# Reading a Nanobody Interface on RsfS, One Mutation at a Time

A surface that is greasy in one place and charged in the next poses an awkward problem. A binder must cover the oily part with side chains that fit, yet give each charge a suitable partner. The target here, ribosomal silencing factor RsfS from Bacillota, has such a surface. RsfS is known for keeping the two ribosomal subunits from joining.

Target sequence: MALSPKEIVDIAHQAADDKKAKDITVLDISHISIICDYFLICTGGSRTQVQSVAEHIEEKLEEAGVKPLRKEGFREGTWILLDYGDVVVHVFQEMERDFYNLERLWGDAQVVEISAKA

The binder is a nanobody, a single antibody domain that reaches its target through three loops, CDR1, CDR2 and CDR3. Its residues are numbered sequentially along the chain, not by an antibody scheme.

Starting binder sequence: QVQLVESGGGLVQAGDSLRVSCAGSGFTSRFMWMGWFRQAPGKEREFVASILLNGMAMYADSVRGRFTISRDNAESMMYLQMNSLKPEDTAVYYCAATLEFTINPHDPDKYDYWGQGTQVTVSS

## The site and the starting binder

Target F39, W79, L81 and H90 form a largely greasy patch on the strands. Close by are the charged target residues R70, E72 and D83. Loops and a helix end supply target I34, I35, F99, Y100, L105 and W106.

In the starting design, CDR3 covers the strands. Binder F101 fills the greasy patch, I103 rests beside it, and T102 and K110 both engage target E72. CDR2 faces target F99, Y100 and L105.

Both the structures and the verdicts on binding below are computed, not measured in a laboratory. Each variant is compared with the parent, the best design so far, and replaces it only if predicted to bind better; otherwise its mutations are dropped.

## CDR3 on the target's strands

The first variant carries I103F. In the parent, binder I103 lies against target E72, W79 and L81, and its backbone hydrogen-bonds to E72. Once I103F is made, the predicted interaction with the target is badly undermined, and the parent stays. The model settles on no reliable placement for F103, so there are no new contacts to read. Phenylalanine is bulkier than isoleucine, and its ring may not fit here.

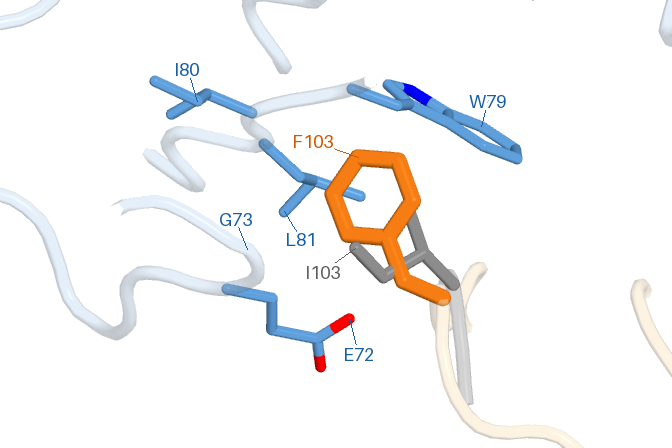
The I103F variant laid onto the parent's pose, with the old side chain gray, the new one orange, and target residues E72, G73, W79, I80 and L81 blue. Here and below, any dashes link polar atoms that lie close in one sampled model; a bond that most other predictions lack is treated as absent in the text.

The next variant pairs L53R, in CDR2, with I103N. Binder L53 only grazes target I32 and W106, while I103 has the contacts just described. Together, the mutations leave the predicted hold on the target as it was, so the parent is kept. R53 now lies against target L105 and W106 and hydrogen-bonds to the backbone of L105. N103 keeps its backbone bond to E72 and adds a side-chain bond to the backbone of W79, but loses contact with L81. New polar bonds plausibly offset the lost greasy contact.

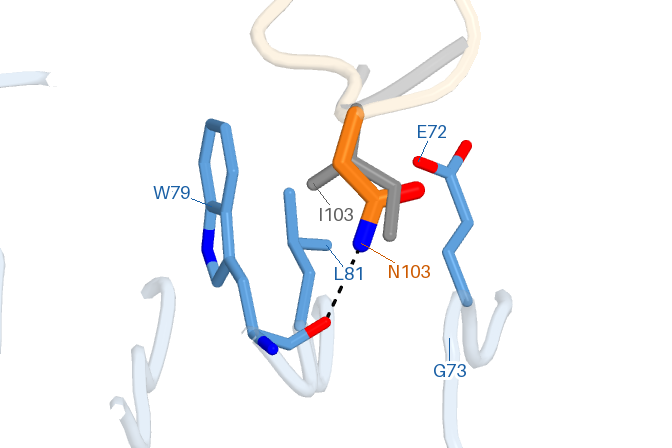
I103N beside target residues E72, G73, W79 and L81.

E100R reverses a charge. Binder E100 touches target I35 and forms a salt bridge with target R70, but also sits near the like-charged D83. With E100R introduced, the predicted verdict for binding is improvement, and R100 joins the parent. R100 still touches I35 and now lies along R70, despite their matching charges. Losing a salt bridge would not suggest a gain; relief from the repulsion between E100 and D83 is one possible reason.

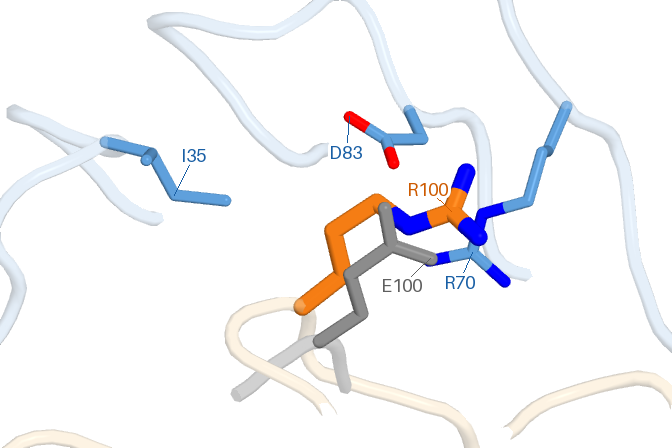
E100R beside target residues I35, R70 and D83.

R100K keeps the positive charge but changes the group that carries it. Binder R100 touches target I35 and R70. In the R100K variant, the predicted interaction with the target is preserved, and R100 remains in the parent. K100 rests on the same two residues, which fits the idea that this spot does not need arginine in particular.

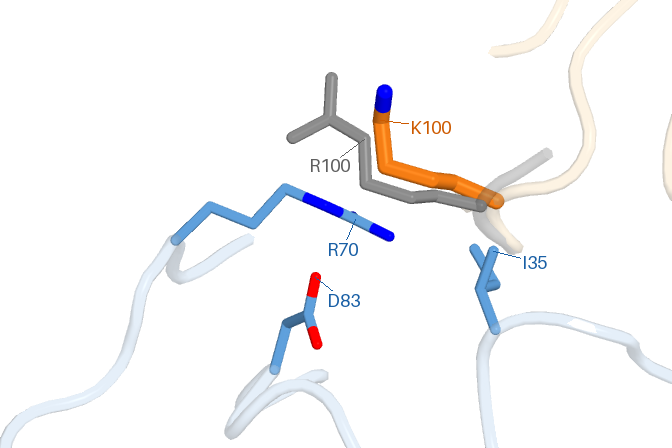
R100K beside target residues I35, R70 and D83.

## Target E72 and the greasy patch

The next variant combines L52V in CDR2 with T102Y in CDR3. Binder L52 lies against target W106, and T102 hydrogen-bonds to target E72. Regarding the target, this variant is predicted to be a far worse binder than the parent, which stays unchanged. Neither new side chain is placed reliably. Valine is smaller than leucine and tyrosine much larger than threonine, but the pair cannot show which change matters.

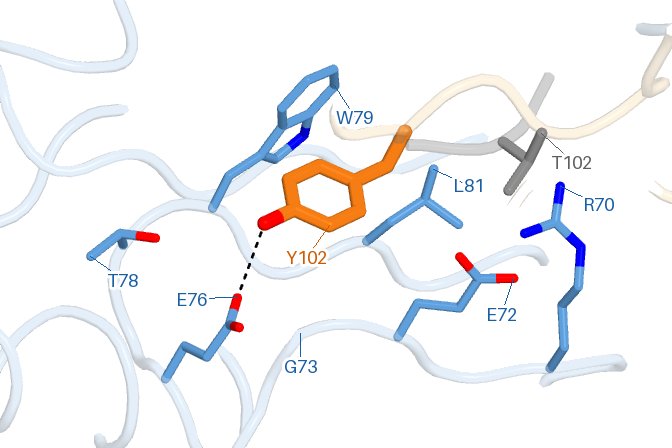
T102Y beside target residues R70, E72, G73, E76, T78, W79 and L81.

T102N tests position 102 alone, exchanging one polar side chain for another. Binder T102 again starts with its hydrogen bond to target E72. T102N leaves the predicted hold on the target far looser, and T102 is retained. The model gives no dependable position for N102. Asparagine can also form hydrogen bonds, so polarity alone does not explain the loss, and the contacts offer no further clue.

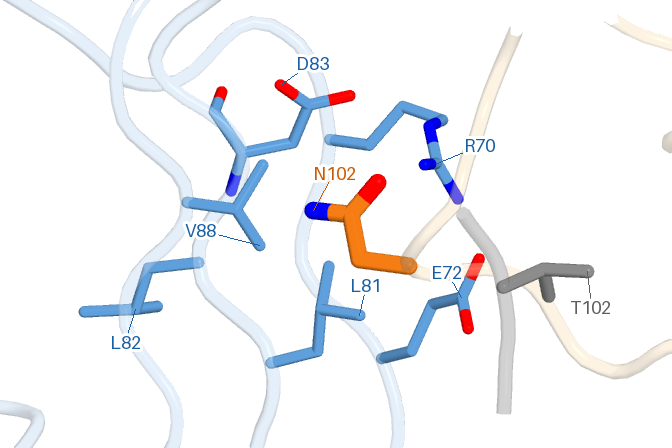
The T102N variant laid onto the parent's pose, with target residues R70, E72, L81, L82, D83 and V88.

N54S and F101Y come together next. Binder N54 touches target L105 and hydrogen-bonds to its backbone. Binder F101 covers target F39, W79, L81 and H90, while its backbone bonds to R70. Once both mutations are made, the predicted interaction is severely undermined, and neither is carried forward. S54 keeps the contact with L105 but not the hydrogen bond. Y101 keeps its backbone bond and gains L102 but gives up F39. Tyrosine's added hydroxyl may suit the greasy patch poorly, though N54S could share the blame.

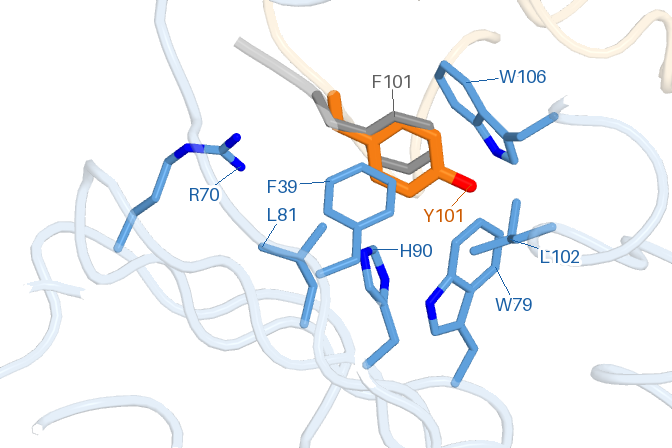
F101Y beside target residues F39, R70, W79, L81, H90, L102 and W106.

R100Y replaces a charged side chain with an aromatic one. Binder R100 touches target I35 and R70. If R100Y is introduced, the predicted verdict for binding is no change, and the parent keeps R100. Y100 rests on the same two target residues, while binder K110 regains a salt bridge with target E72. A positive charge therefore seems dispensable at position 100.

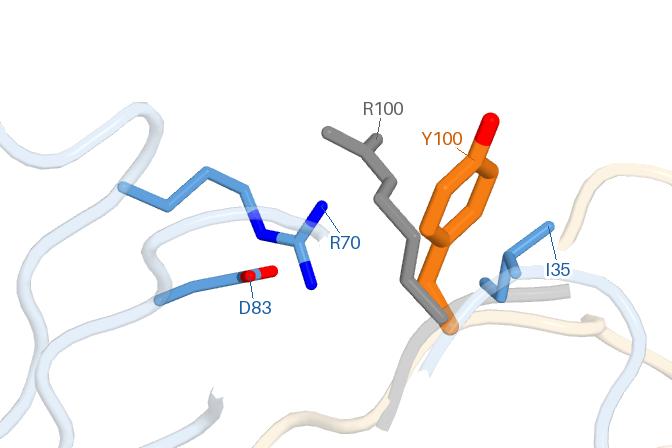
R100Y beside target residues I35, R70 and D83.

## Binder positions 101 to 103

Two prolines enter together as F101P and I103P. Binder F101 covers target F39, W79, L81 and H90 and makes a backbone bond to R70; I103 touches E72, W79 and L81 and makes a backbone bond to E72. In this variant, the predicted interaction with the target is preserved, so the parent does not change. The whole pose shifts, bringing binder M32, W33 and M56 against target L105, Y100 and F99 respectively. P101 keeps its backbone bond and most of its greasy contacts. P103 keeps its neighbors but loses its backbone bond, as expected of a residue with no backbone N–H. The new contacts elsewhere may compensate.

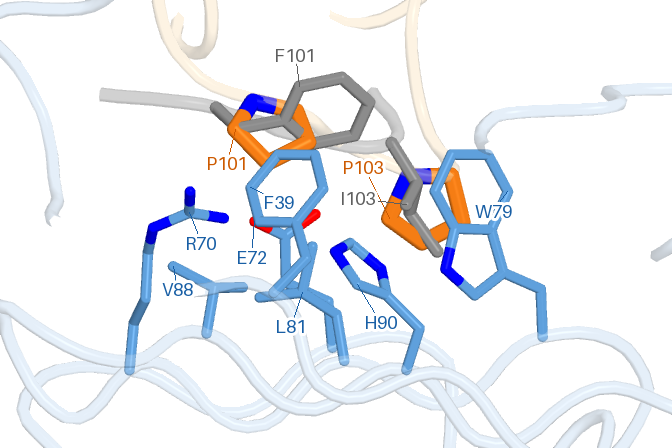
F101P and I103P beside target residues F39, R70, E72, W79, L81, V88 and H90.

T102H and I103Y place two rings side by side. Binder T102 hydrogen-bonds to target E72, and I103 has the same contacts as before. Regarding the target, the variant is predicted to be a far worse binder than the parent, which remains in place. Neither ring finds a trustworthy position. Their added bulk is a plausible cause, but the two mutations cannot be told apart.

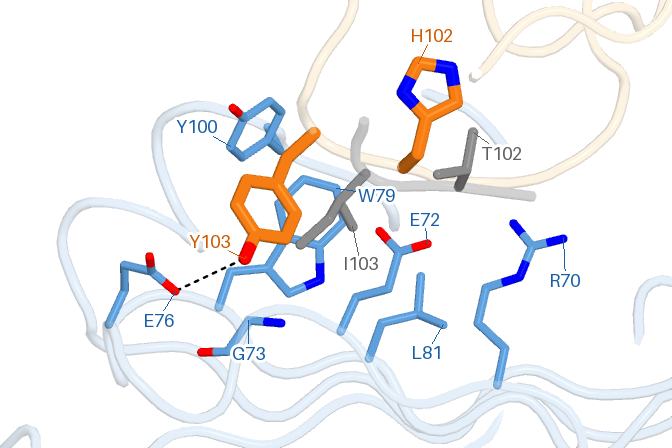
I103Y and T102H beside target residues R70, E72, G73, E76, W79, L81 and Y100.

T102Y returns, this time with I103K. The parent's T102 bonds to target E72, and I103 touches E72, W79 and L81. The two mutations leave the predicted hold on the target as it was, and the parent stands. Y102 trades its bond to E72 for contact with R70. K103 keeps all of I103's contacts and adds a side-chain bond to the backbone of W79. Lysine's positive charge plausibly suits the nearby negative E72.

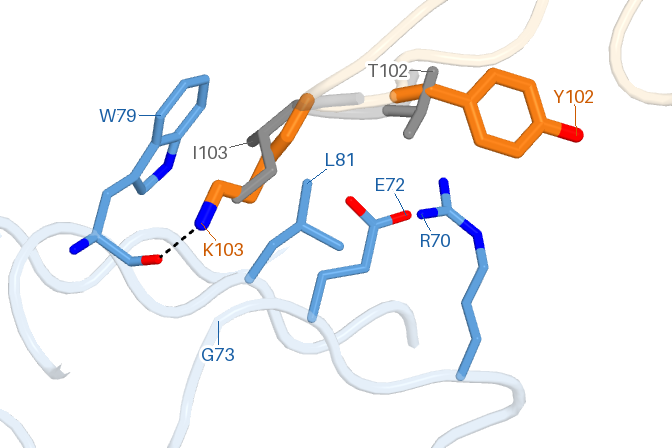
I103K and T102Y beside target residues R70, E72, G73, W79 and L81.

## CDR2 and the end of the target's helix

M56A trims a CDR2 side chain while F101L reshapes the one in the greasy patch. Binder M56 merely brushes target L105; F101 covers target F39, W79, L81 and H90, with its backbone bonded to R70. Once both are made, the predicted interaction with the target is greatly strengthened, and A56 and L101 enter the parent. A56 meets target F99, and W33 now meets target Y100. L101 keeps F39, W79 and the backbone bond, exchanging L81 and H90 for L102. Leucine is smaller than phenylalanine but still greasy, which may ease the fit, though neither mutation can claim the gain alone.

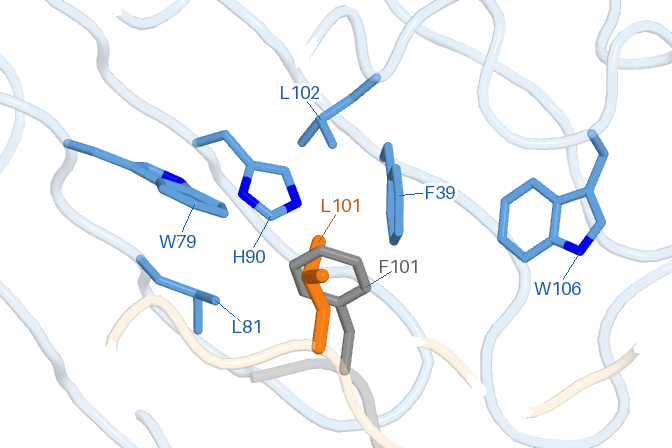
F101L beside target residues F39, W79, L81, H90, L102 and W106.

M58L joins I103P. Binder M58 grazes target Y100, while I103 touches E72, W79 and L81 and makes its backbone bond to E72. If the pair is introduced, the predicted verdict for binding is improvement, and both mutations are kept. L58 now lies against target F99, a match of two greasy side chains. P103 retains all three neighbors without the backbone bond. R100 also moves, losing I35 and a salt bridge with D83. The gain belongs to the pair.

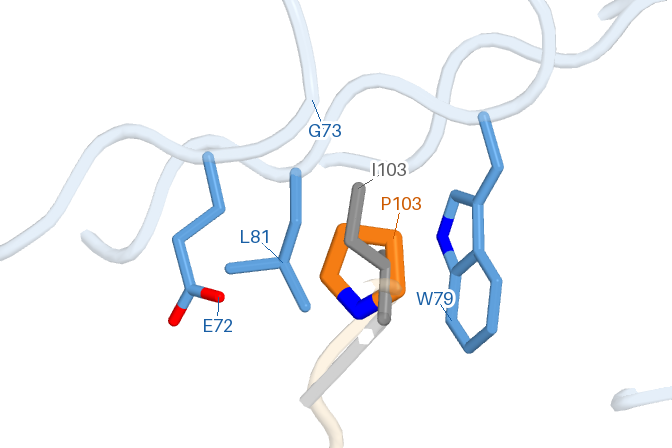
I103P beside target residues E72, G73, W79 and L81.

L99F and T102K both alter CDR3. Binder L99 only skims target I35, and T102 hydrogen-bonds to E72. In this variant, the predicted interaction with the target is drastically weakened, and the parent is unchanged. Binder F99 finds no lasting contact, and K102 makes only slight contact with target R70, E72 and W79. Placing lysine near the like-charged R70 may hurt, but L99F remains a possible contributor.

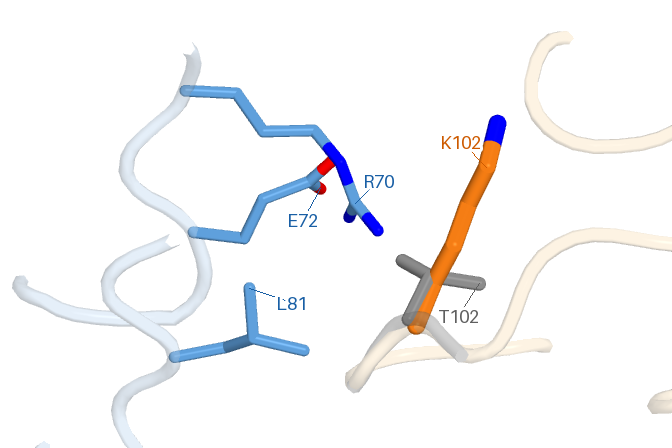
T102K beside target residues R70, E72 and L81.

L52F and A57I both add bulk to CDR2. Binder L52 lies against target Y100 and L105, and A57 skims target F99. Regarding the target, the variant is predicted to be a far worse binder than the parent, so L52 and A57 stay. F52 keeps its contacts and even gains L102, while I57 does no more than A57 did. However, binder L53 loses W106 and N54 loses L105. The added bulk may disturb these neighbors; which mutation does so is unclear.

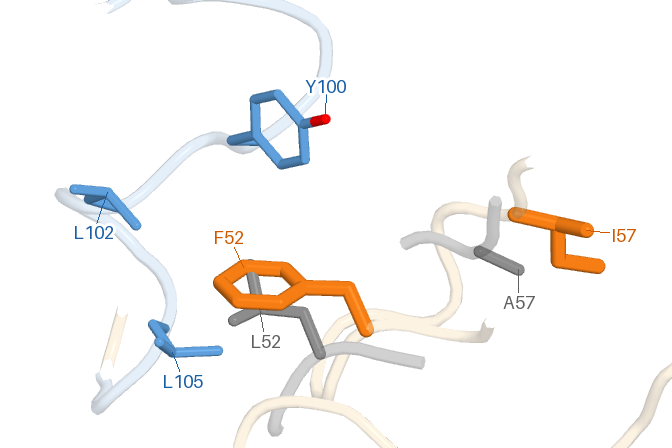
L52F and A57I beside target residues Y100, L102 and L105.

## The strand surface and its charged neighbors

R30E in CDR1 accompanies P103H in CDR3. Binder R30 has only a passing contact with target I34; P103 touches E72, W79 and L81. The pair leaves the predicted hold on the target looser, and the parent is retained. E30 does no more than R30. H103 recovers the backbone bond to E72 and reaches G73, but leaves L81. Histidine is more polar than proline and may suit the greasy contact less well, although R30E is not ruled out.

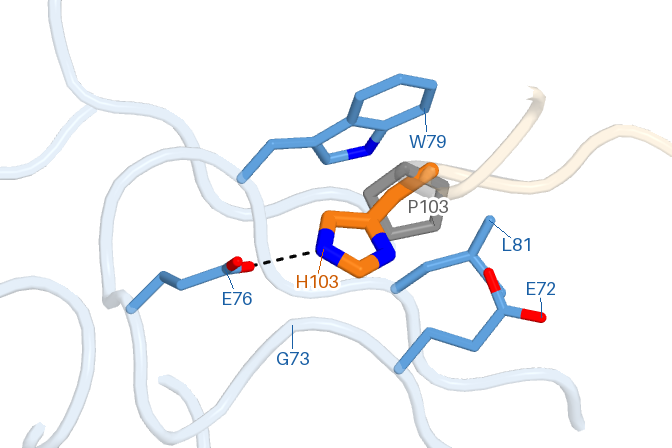
P103H beside target residues E72, G73, E76, W79 and L81.

L101R puts a charge where binder L101 touches target F39, W79, L102 and L105, with its backbone bonded to R70. Once L101R is made, the predicted interaction with the target is profoundly undermined, and L101 stays. R101 has no dependable placement. The likely reason is that a positive charge suits neither the greasy surroundings nor the nearby R70.

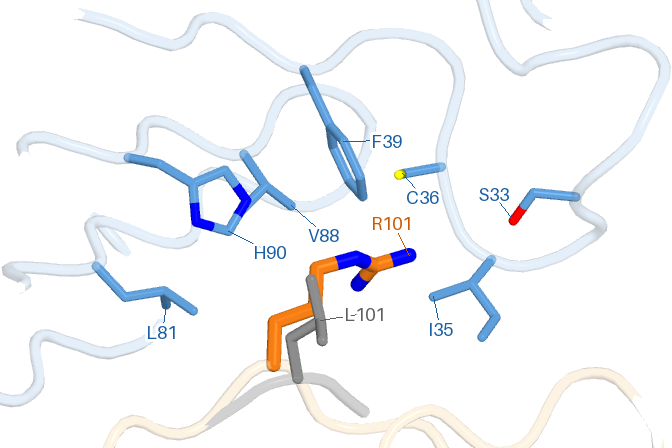
L101R beside target residues S33, I35, C36, F39, L81, V88 and H90.

W33Y in CDR1 is combined with P103F. Binder W33 lies against target Y100, and P103 against E72, W79 and L81. In this variant, the predicted interaction with the target is sharply weakened, so both mutations are dropped. Neither aromatic side chain settles into a reliable position. Phenylalanine's bulk at 103 is a plausible cause, since I103F alone fared just as badly, but W33Y may contribute.

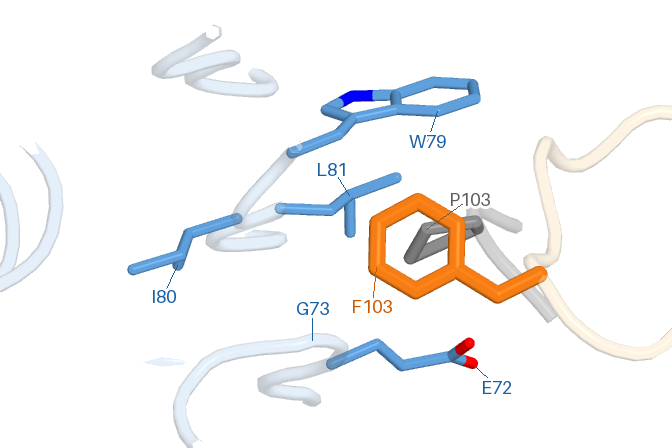
P103F beside target residues E72, G73, W79, I80 and L81.

The best design overall is therefore the parent carrying E100R, M56A, F101L, M58L and I103P, predicted to bind far better than the starting binder.

Final binder sequence: QVQLVESGGGLVQAGDSLRVSCAGSGFTSRFMWMGWFRQAPGKEREFVASILLNGAALYADSVRGRFTISRDNAESMMYLQMNSLKPEDTAVYYCAATLRLTPNPHDPDKYDYWGQGTQVTVSS

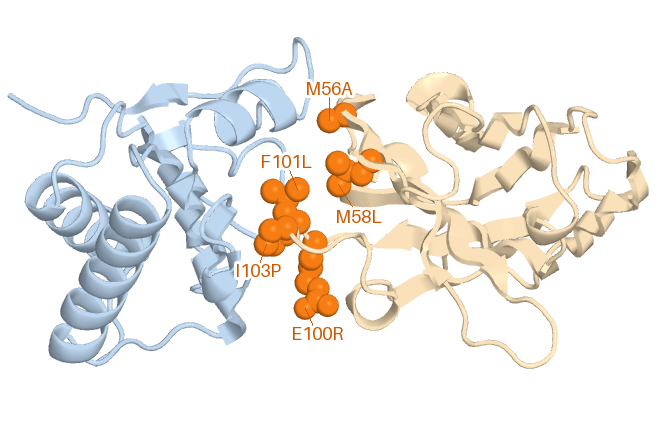
The whole final complex, with the target pale blue, the binder pale orange, and the side chains that differ from the start shown as orange spheres.

## What this target wants from a binder

The predictions favor a compact, greasy side chain at binder position 101, against target F39 and W79. Leucine arrives with the largest gain, though alongside M56A. Arginine alone fails badly, and tyrosine fails in company with N54S.

Position 103 favors a side chain that can rest on target E72 and W79 without a large ring. Proline is in the best design, while asparagine and lysine are tolerated in pairs. Phenylalanine fails alone, and tyrosine fails beside T102H. The backbone bond to E72 appears useful but not essential.

Threonine is the safest choice at 102, where it bonds to target E72. Asparagine alone is predicted to be very harmful, and histidine and lysine fail in pairs. Tyrosine is tolerated once and fails once, depending on its companion. Binder N104 and K110 also engage E72 in the final model, so that negative charge deserves polar or positive partners.

At 100, the predictions favor leaving glutamate behind; arginine, lysine and tyrosine score alike, so positive charge is not the whole story.

In CDR2, small or greasy residues at 56 and 58 suit target F99, while L52, L53 and N54 cover target Y100, L105 and W106. Changes at 52 fail in both directions, smaller and larger, but always with a second mutation, so the case for keeping leucine is suggestive, not settled. W33 against target Y100 merits the same caution.